# Side-chain swaps in a minibinder against a bacterial PIN domain

The target is a bacterial PIN domain-containing protein.

Target sequence: MKHKVYIETSVVSYLTAWRSRDLVIAGNQETTKEWWDRKNEFDIFISQFVLDEAAAGDSGAAHARLDALQGIRELEVVEQVIEIAQELVIQTALPSKARLDALHIAVAALHRMNFLLTWNCTHIANPMQRPMIENVIRGFGYTPPVICTPQELLEALNENYEPDY

Starting binder sequence: SKKEERKKAVKELEKLLKEYRAGGDSPYDGPDDQNYKENEDGEEVPYKESDNSEELKKFMEENSKKFQETVELYQKLIDLLQ

The predicted pose of the binder on its target:
């Protein structure tokens, strides 16, 4: 069985943007491309929240992001997704600019994703918030997805690692 | 109290909905949003809306409908808590 990976918007942004002048960002863009070339080793998913974010901004850049996302399966946004996201915001005291990030965590958890793939290490992949995030998700009866970066997941594949379920 | 918890939940949902309708001021933390692609001569050219395919336009229209459906889910939850 392939692992189920929810692709958060920042991954698509790193995939499709022109090469950054910042060398750290450019390196992460190359890593993202390398992971993307191996995405068929996984069952990959997005949601309406990813599509909304990918469609924002300049229409030409949005075109590139949406082209990359064509054909990827979409997780359904149901009422409980919003309920989980709202509880995440309440319990973790996420800063105002991180409230929308709770939607990604919620939809991935409700649909039982194995991984949530993101470059958003400030808010989504924040280790200081992880125990409370996991408590909220378990409180709704779901298993928290493993939140990781493309670099981390690619390294796991290269070591032939099989994550615990 | 349950009344205070419900009031807090409504306040946070209203904030979340407001941010969702605004399209998220910073929907991703990533590279500068670059509006260029390379043509066959290796030159950077801007993407234009006129380069969008009919499939992409249909995709964006369907996306807008789903966006409004999600707004309605938020409003439903807010109404239930009041």
């Amino acid at each position: 069985m392939k692992h189920k990976v929810y692709i958060e918007t920042s991954v698509v942004s790193y995939l499709t943007a022109w090469r950054s002048r910042d060398l750290v960002i450019a390196g992460n863009q190359e890593t993202t491309k390398e992971w993307w070339d191996r995405k068929n080793e996984f069952d990959i998913f997005i949601s309406q929240f990813v599509l909304d974010e990918a469609a924002a901004g300049d229409s030409g850049a949005a075109h590139a992001r949406l082209d990359a996302l064509q054909g990827i399966r979409e997780l359904e946004v149901v009422e409980q997704v919003i309920e989980i996201a709202q509880e995440l915001v309440i319990q973790t005291a996420l800063p105002s600019k991180a409230r929308l990030d709770a939607l990604h965590i919620a939809v991935a958890a409700l649909h039982r994703m194995n991984f949530l793939l993101t470059w958003n290490c400030t808010h989504i992949a924040n280790p200081m918030q992880r125990p409370m995030i996991e408590n909220v998700i378990r409180g709704f009866g779901y298993t928290p997805p493993v939140i990781c970066t493309p670099q981390e997941l690619l390294e796991a594949l290269n070591e032939n690692y099989e994550p615990d379920y | 109290s349950k009344k205070e918890e419900r009031k807090k939940a409504v306040k946070e949902l209203e904030k979340l909905l407001k941010e969702y309708r605004a399209g998220g001021d910073s929907p991703y933390d990533g590279p500068d949003d670059q509006n260029y692609k390379e043509n066959e001569d290796g030159e950077e050219v801007p993407y234009k809306e006129s380069d969008n395919s009919e499939e992409l336009k249909k995709f964006m229209e369907e996306n807008s409908k789903k966006f409004q459906e999600t707004v309605e889910l938020y409003q439903k939850l807010i109404d239930l808590l009041q």

All structures and binding outcomes here are computational predictions, and none comes from an assay.

## 1. K to A at position 15

Predicted affinity for this mutant stays about the same as for the template, meaning the best design so far. Binder K15, in helix 1, lies against target R99, putting positive charges side by side. Alanine keeps the contact without the repulsion, while binder K37 and E38 lose touch with target W18. Removing the charge brings no net gain, and the swap is not kept.

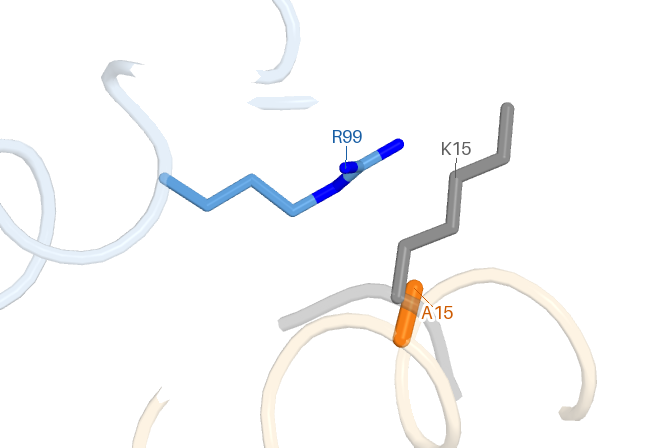
K to A at position 15 beside target R99, with the old side chain gray, the new one orange and the target blue. Throughout, dashed lines are the polar contacts of just the one model drawn; the description keeps to bonds found in a majority of the models.

## 2. F to E at position 59

Introduced into this binder, the swap is predicted to impair binding severely. Binder F59, in helix 2, rests on target L51 and L66, and the mutant cannot be placed reliably on the target. Glutamate probably loses that hydrophobic packing and brings a charge to leucines that cannot stabilize it. F59 stays.

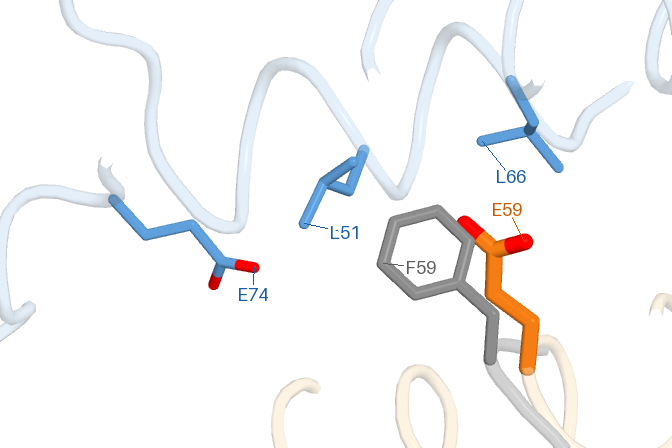
F to E at position 59, laid onto the template's pose, with target L51, L66 and E74.

## 3. E to D at position 19

The mutant's modelled grip is about as tight as before. Binder E19 contacts target R99 and L100 and forms a salt bridge with the arginine. The shorter aspartate keeps the bridge and the L100 contact, although binder E38 leaves target W18. Either acid seems to serve, and the template keeps E19.

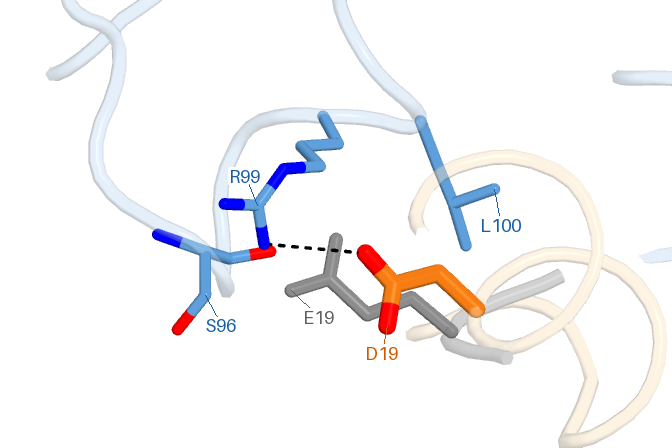
E to D at position 19, with target S96, R99 and L100.

## 4. D to N at position 51

Compared with the template, this mutant has similar predicted affinity. Binder D51, in a loop, only grazes target H63, whereas asparagine hydrogen-bonds to target D67. Binder Y28 and Y47 also gain contacts with target Y14 and W18, respectively. A surface hydrogen bond often just replaces one to water, which may be why nothing is gained. D51 remains.

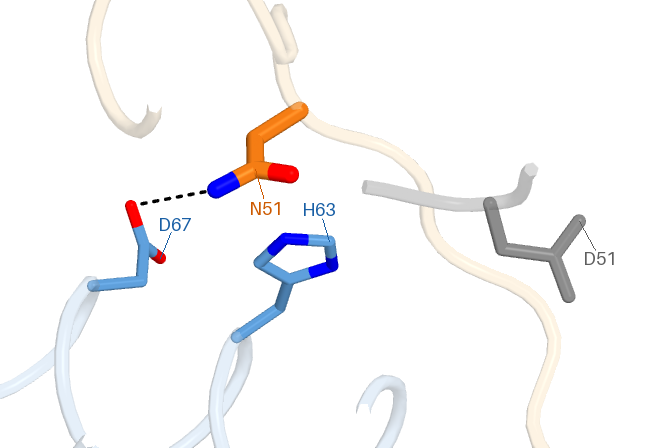
D to N at position 51, with the old binder laid onto the new pose beside target H63 and D67.

## 5. E to I at position 49

With this swap, affinity is expected to decrease. Binder E49 sits in a loop with no persistent target contact, and the mutant's placement is uncertain, so the contacts do not explain the loss. The swap is dropped.

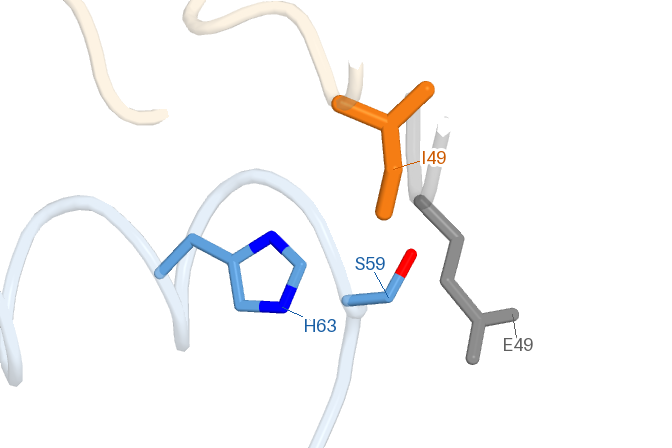
E to I at position 49, with target S59 and H63.

## 6. Q to R at position 34

Set against the template, this mutant's computed binding is judged equivalent. Binder loop residue Q34 leans on target W18, and arginine does likewise, as both long side chains can lie along an aromatic ring. Binder Y28 picks up target Y14 while binder K37 lets go of target W18. The template is unchanged.

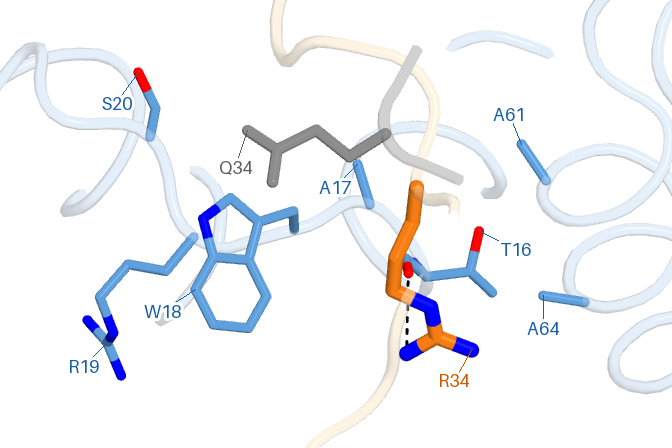
Q to R at position 34, with target W18 and neighbours including A17 and R19.

## 7. K to Y at position 66

Predicted affinity for this mutant falls sharply. Binder K66, in helix 2, lies along target Q48 and forms a salt bridge with target E74. No dependable bound arrangement emerges with tyrosine. Losing the charge pair is a likely cause, although the bulky ring may also fit poorly. K66 is retained.

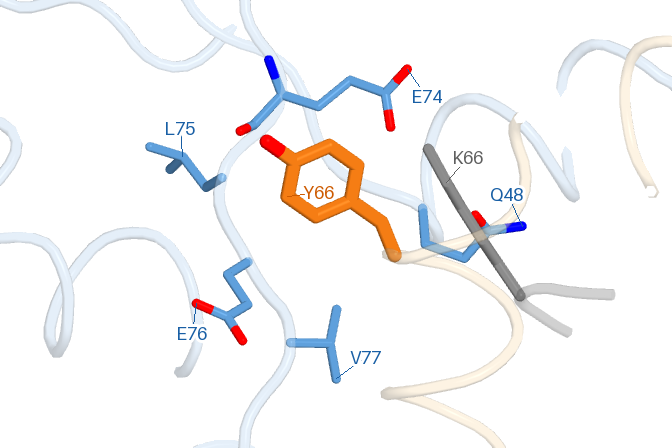
K to Y at position 66, laid onto the template's pose, with target residues including Q48 and E74.

## 8. D to F at position 32

In this binder, the swap has essentially no predicted effect on binding. Binder D32 just brushes target A17, while phenylalanine spreads across target S13, Y14, A17, I25 and Q29. Meanwhile, binder P31 loses target A17 and binder L73 loses target E79, which may offset the gain. A broader local contact need not improve the whole design, and D32 stays.

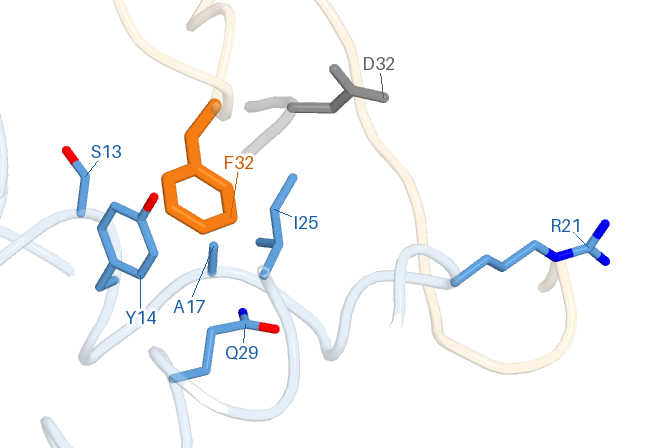
D to F at position 32, with target S13, Y14, A17, R21, I25 and Q29.

## 9. N to G at position 35

The mutant's predicted grip is tighter than before. Binder N35 skims target D58 and A61, whereas glycine sits lightly by target W18 and R19. The larger change is next door, where binder Y36 leaves target W18, contacts target R19 and R21, and makes a backbone-to-backbone hydrogen bond with R19. Binder E38 also loses target W18, and binder L56 loses target L66.

Glycine allows backbone angles that other residues resist, so it may help the adjoining strand settle against this target loop. The mutant becomes the template.

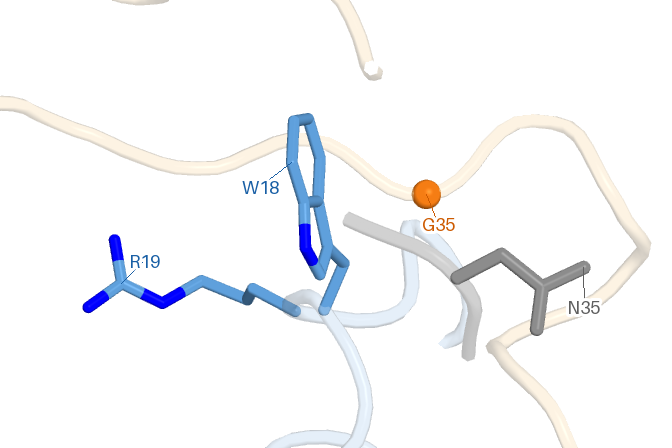
N to G at position 35, with the old binder laid onto the new pose beside target W18 and R19.

## 10. E to L at position 19

Relative to the new template, predicted affinity is lower. Binder E19 rests against target R99 and L100 here, and the leucine mutant has no trustworthy placement. Since aspartate is tolerated in the earlier template, a negative charge near target R99 probably matters, even though the present template shows no steady salt bridge from E19. The glutamate stays.

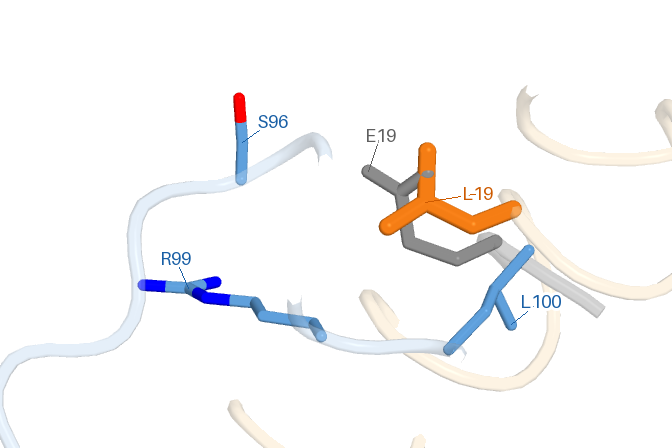
E to L at position 19, with target S96, R99 and L100.

## 11. L to V at position 77

After this swap, affinity is expected to stay put. Binder L77, in helix 2, touches target I82 and E83, and valine touches target E79 and I82. Elsewhere, binder P31 gains target S13 and binder N52 loses target H63. The smaller hydrophobic side chain apparently covers target I82 well enough, but it is not adopted.

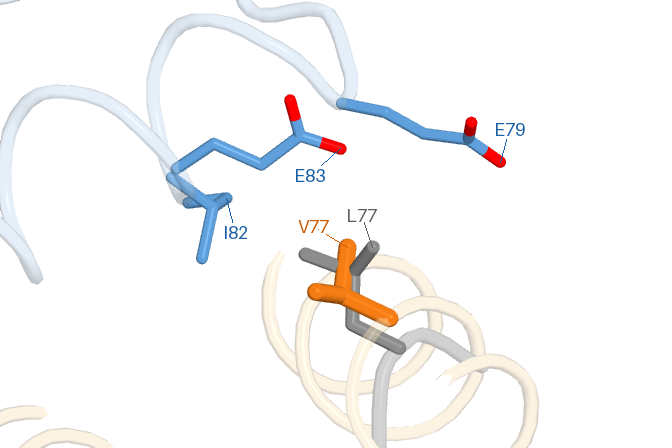
L to V at position 77, with target E79, I82 and E83.

## 12. S to A at position 26

This mutant's computed binding is judged on a par with the template's. Binder S26 makes only glancing contact with target G57, as alanine does with target A56, so the hydroxyl seems dispensable. A salt bridge appears between binder E12 and target R99 without changing the outcome. S26 remains.

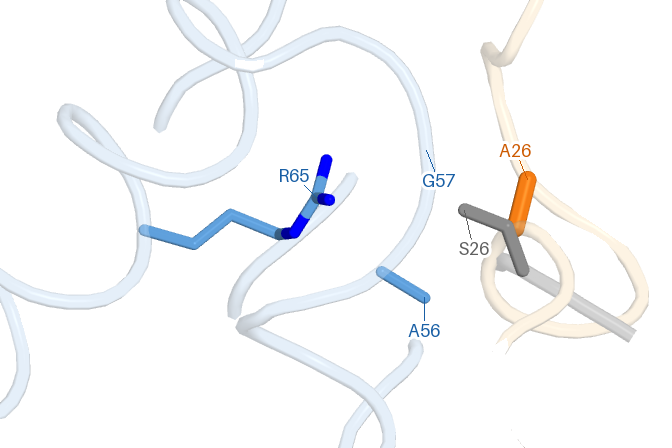
S to A at position 26, with target A56, G57 and R65.

## 13. Y to I at position 74

Predicted affinity for this mutant goes up. Both side chains reach from helix 2 to target I82, so the contact changes lie elsewhere. In helix 1, binder E12 gains a salt bridge with target R99, and binder L16 reaches target L103. Binder K76 and L77 stop packing against target E79 and E83, respectively.

The more compact isoleucine may let the helices seat better. The E12 bridge is unlikely to be the whole reason, since it also appears in mutant 12 without benefit. I74 joins G35 in the template.

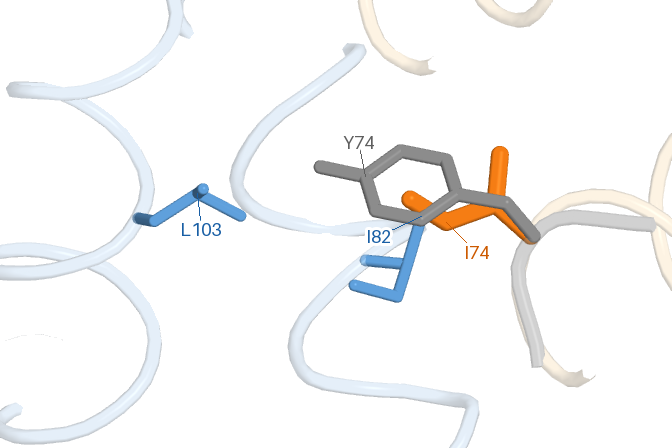
Y to I at position 74, with target I82 and L103.

## 14. K to M at position 37

Placed in the template, this swap makes no appreciable difference to predicted binding. Binder K37, in strand 1, lies against target W18, and so does methionine. The contact probably relies on lysine's hydrocarbon stem more than its charge. The swap is not carried forward.

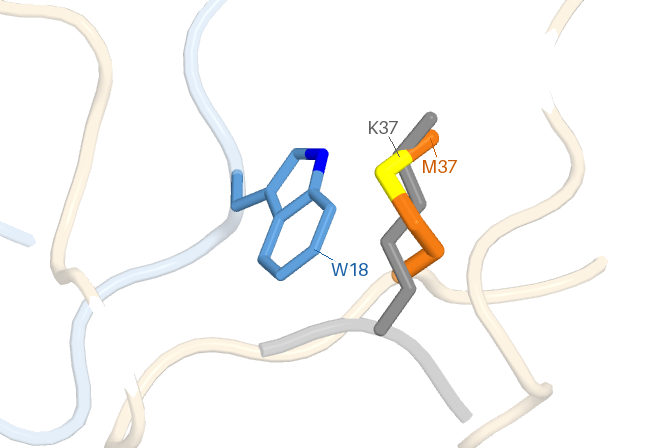
K to M at position 37, with target W18.

## 15. L to D at position 73

The mutant's modelled grip is far looser than before. Binder L73 nestles among target V78, E79 and I82. Aspartate scarcely reaches I82, and binder L77 loses target E79 as well. A short acid probably fails twice here, leaving hydrophobic surface uncovered and facing a like charge on target E79. L73 is kept.

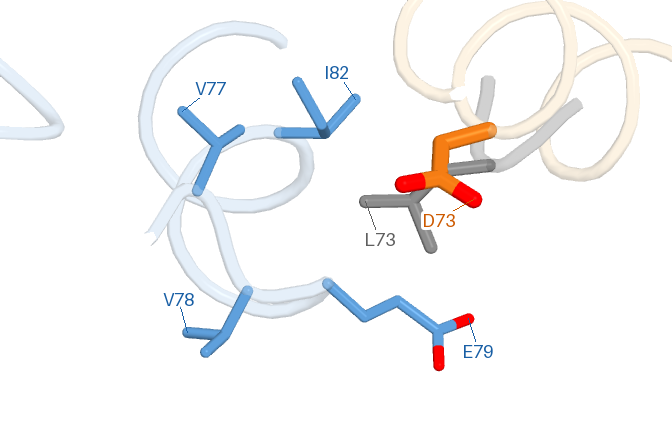
L to D at position 73, with target V77, V78, E79 and I82.

## 16. N to A at position 52

Against the template, this mutant's predicted affinity is higher. Binder N52 only brushes target S59, and alanine only brushes target H63, but the binder shifts on the target. Binder Y20 gains packing against target D52, while binder D33 settles on target D58 and hydrogen-bonds to its backbone. Binder Y36 gives up target R19 and R21, including its backbone bond to R19.

The benefit seems to come from this repositioning, although the slight contacts at position 52 do not show why it happens. A52 enters the template.

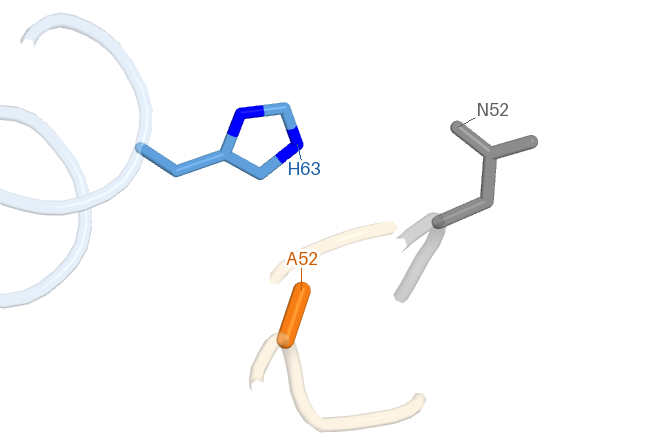
N to A at position 52, with the old binder laid onto the new pose beside target H63.

## 17. Y to R at position 36

With this swap, affinity is expected to hold steady. Binder Y36 now lies against target T16, A17, W18 and K33, hydrogen-bonding to K33 and pairing its backbone with that of T16. Arginine keeps the backbone pairing and the A17 and W18 contacts, trading K33 for hydrogen bonds to the backbone of target L15 and A17. Binder E44 also reaches target W18. The shared contacts may explain the tolerance, and Y36 stays.

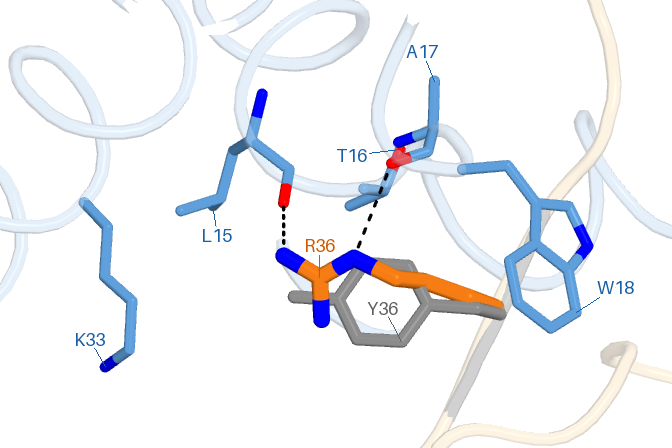
Y to R at position 36, with target L15, T16, A17, W18 and K33.

## What the target wants from a binder

The best design is mutant 16, which carries N to G at position 35, N to A at position 52 and Y to I at position 74. Its predicted binding is far better than that of the starting binder, and its interface is modelled with confidence.

Final binder sequence: SKKEERKKAVKELEKLLKEYRAGGDSPYDGPDDQGYKENEDGEEVPYKESDASEELKKFMEENSKKFQETVELIQKLIDLLQ

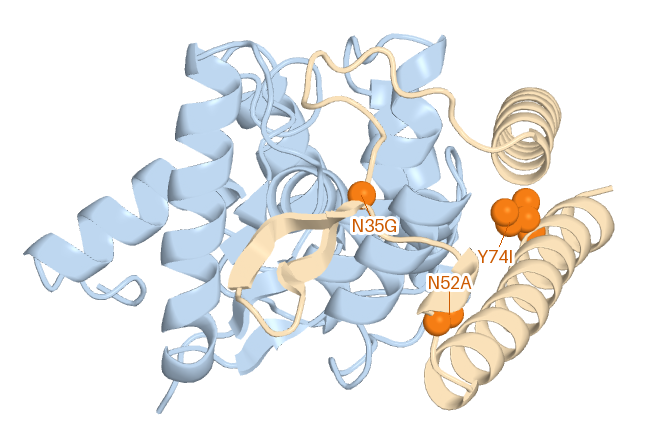
The final complex, with the target pale blue, the binder pale orange and the side chains that differ from the start as orange spheres.

The predictions most strongly favor preserving the chemistry of helix 2: a large hydrophobic residue at binder position 59 for target L51 and L66, a positive charge at 66 for target E74, and a hydrophobic residue at 73 for target V78 and I82. Nearby, isoleucine is preferred to tyrosine at binder position 74, and either leucine or valine suits 77.

In helix 1, they favor an acid at position 19 beside target R99. Binder E12, L16 and Y20 also line the modelled interface, but no swap tests them. Between the helices, small residues are favored over asparagine at binder positions 35 and 52, apparently for how they position other residues. Binder positions 34, 36 and 37 accept the long side chains tried against target W18.

The predictions argue against acids at binder positions 59 and 73, tyrosine at 66, leucine at 19 and isoleucine at 49, where the final design's glutamate hydrogen-bonds to target S59. Simply adding loop contacts, as at binder positions 32 and 51, brings no predicted advantage.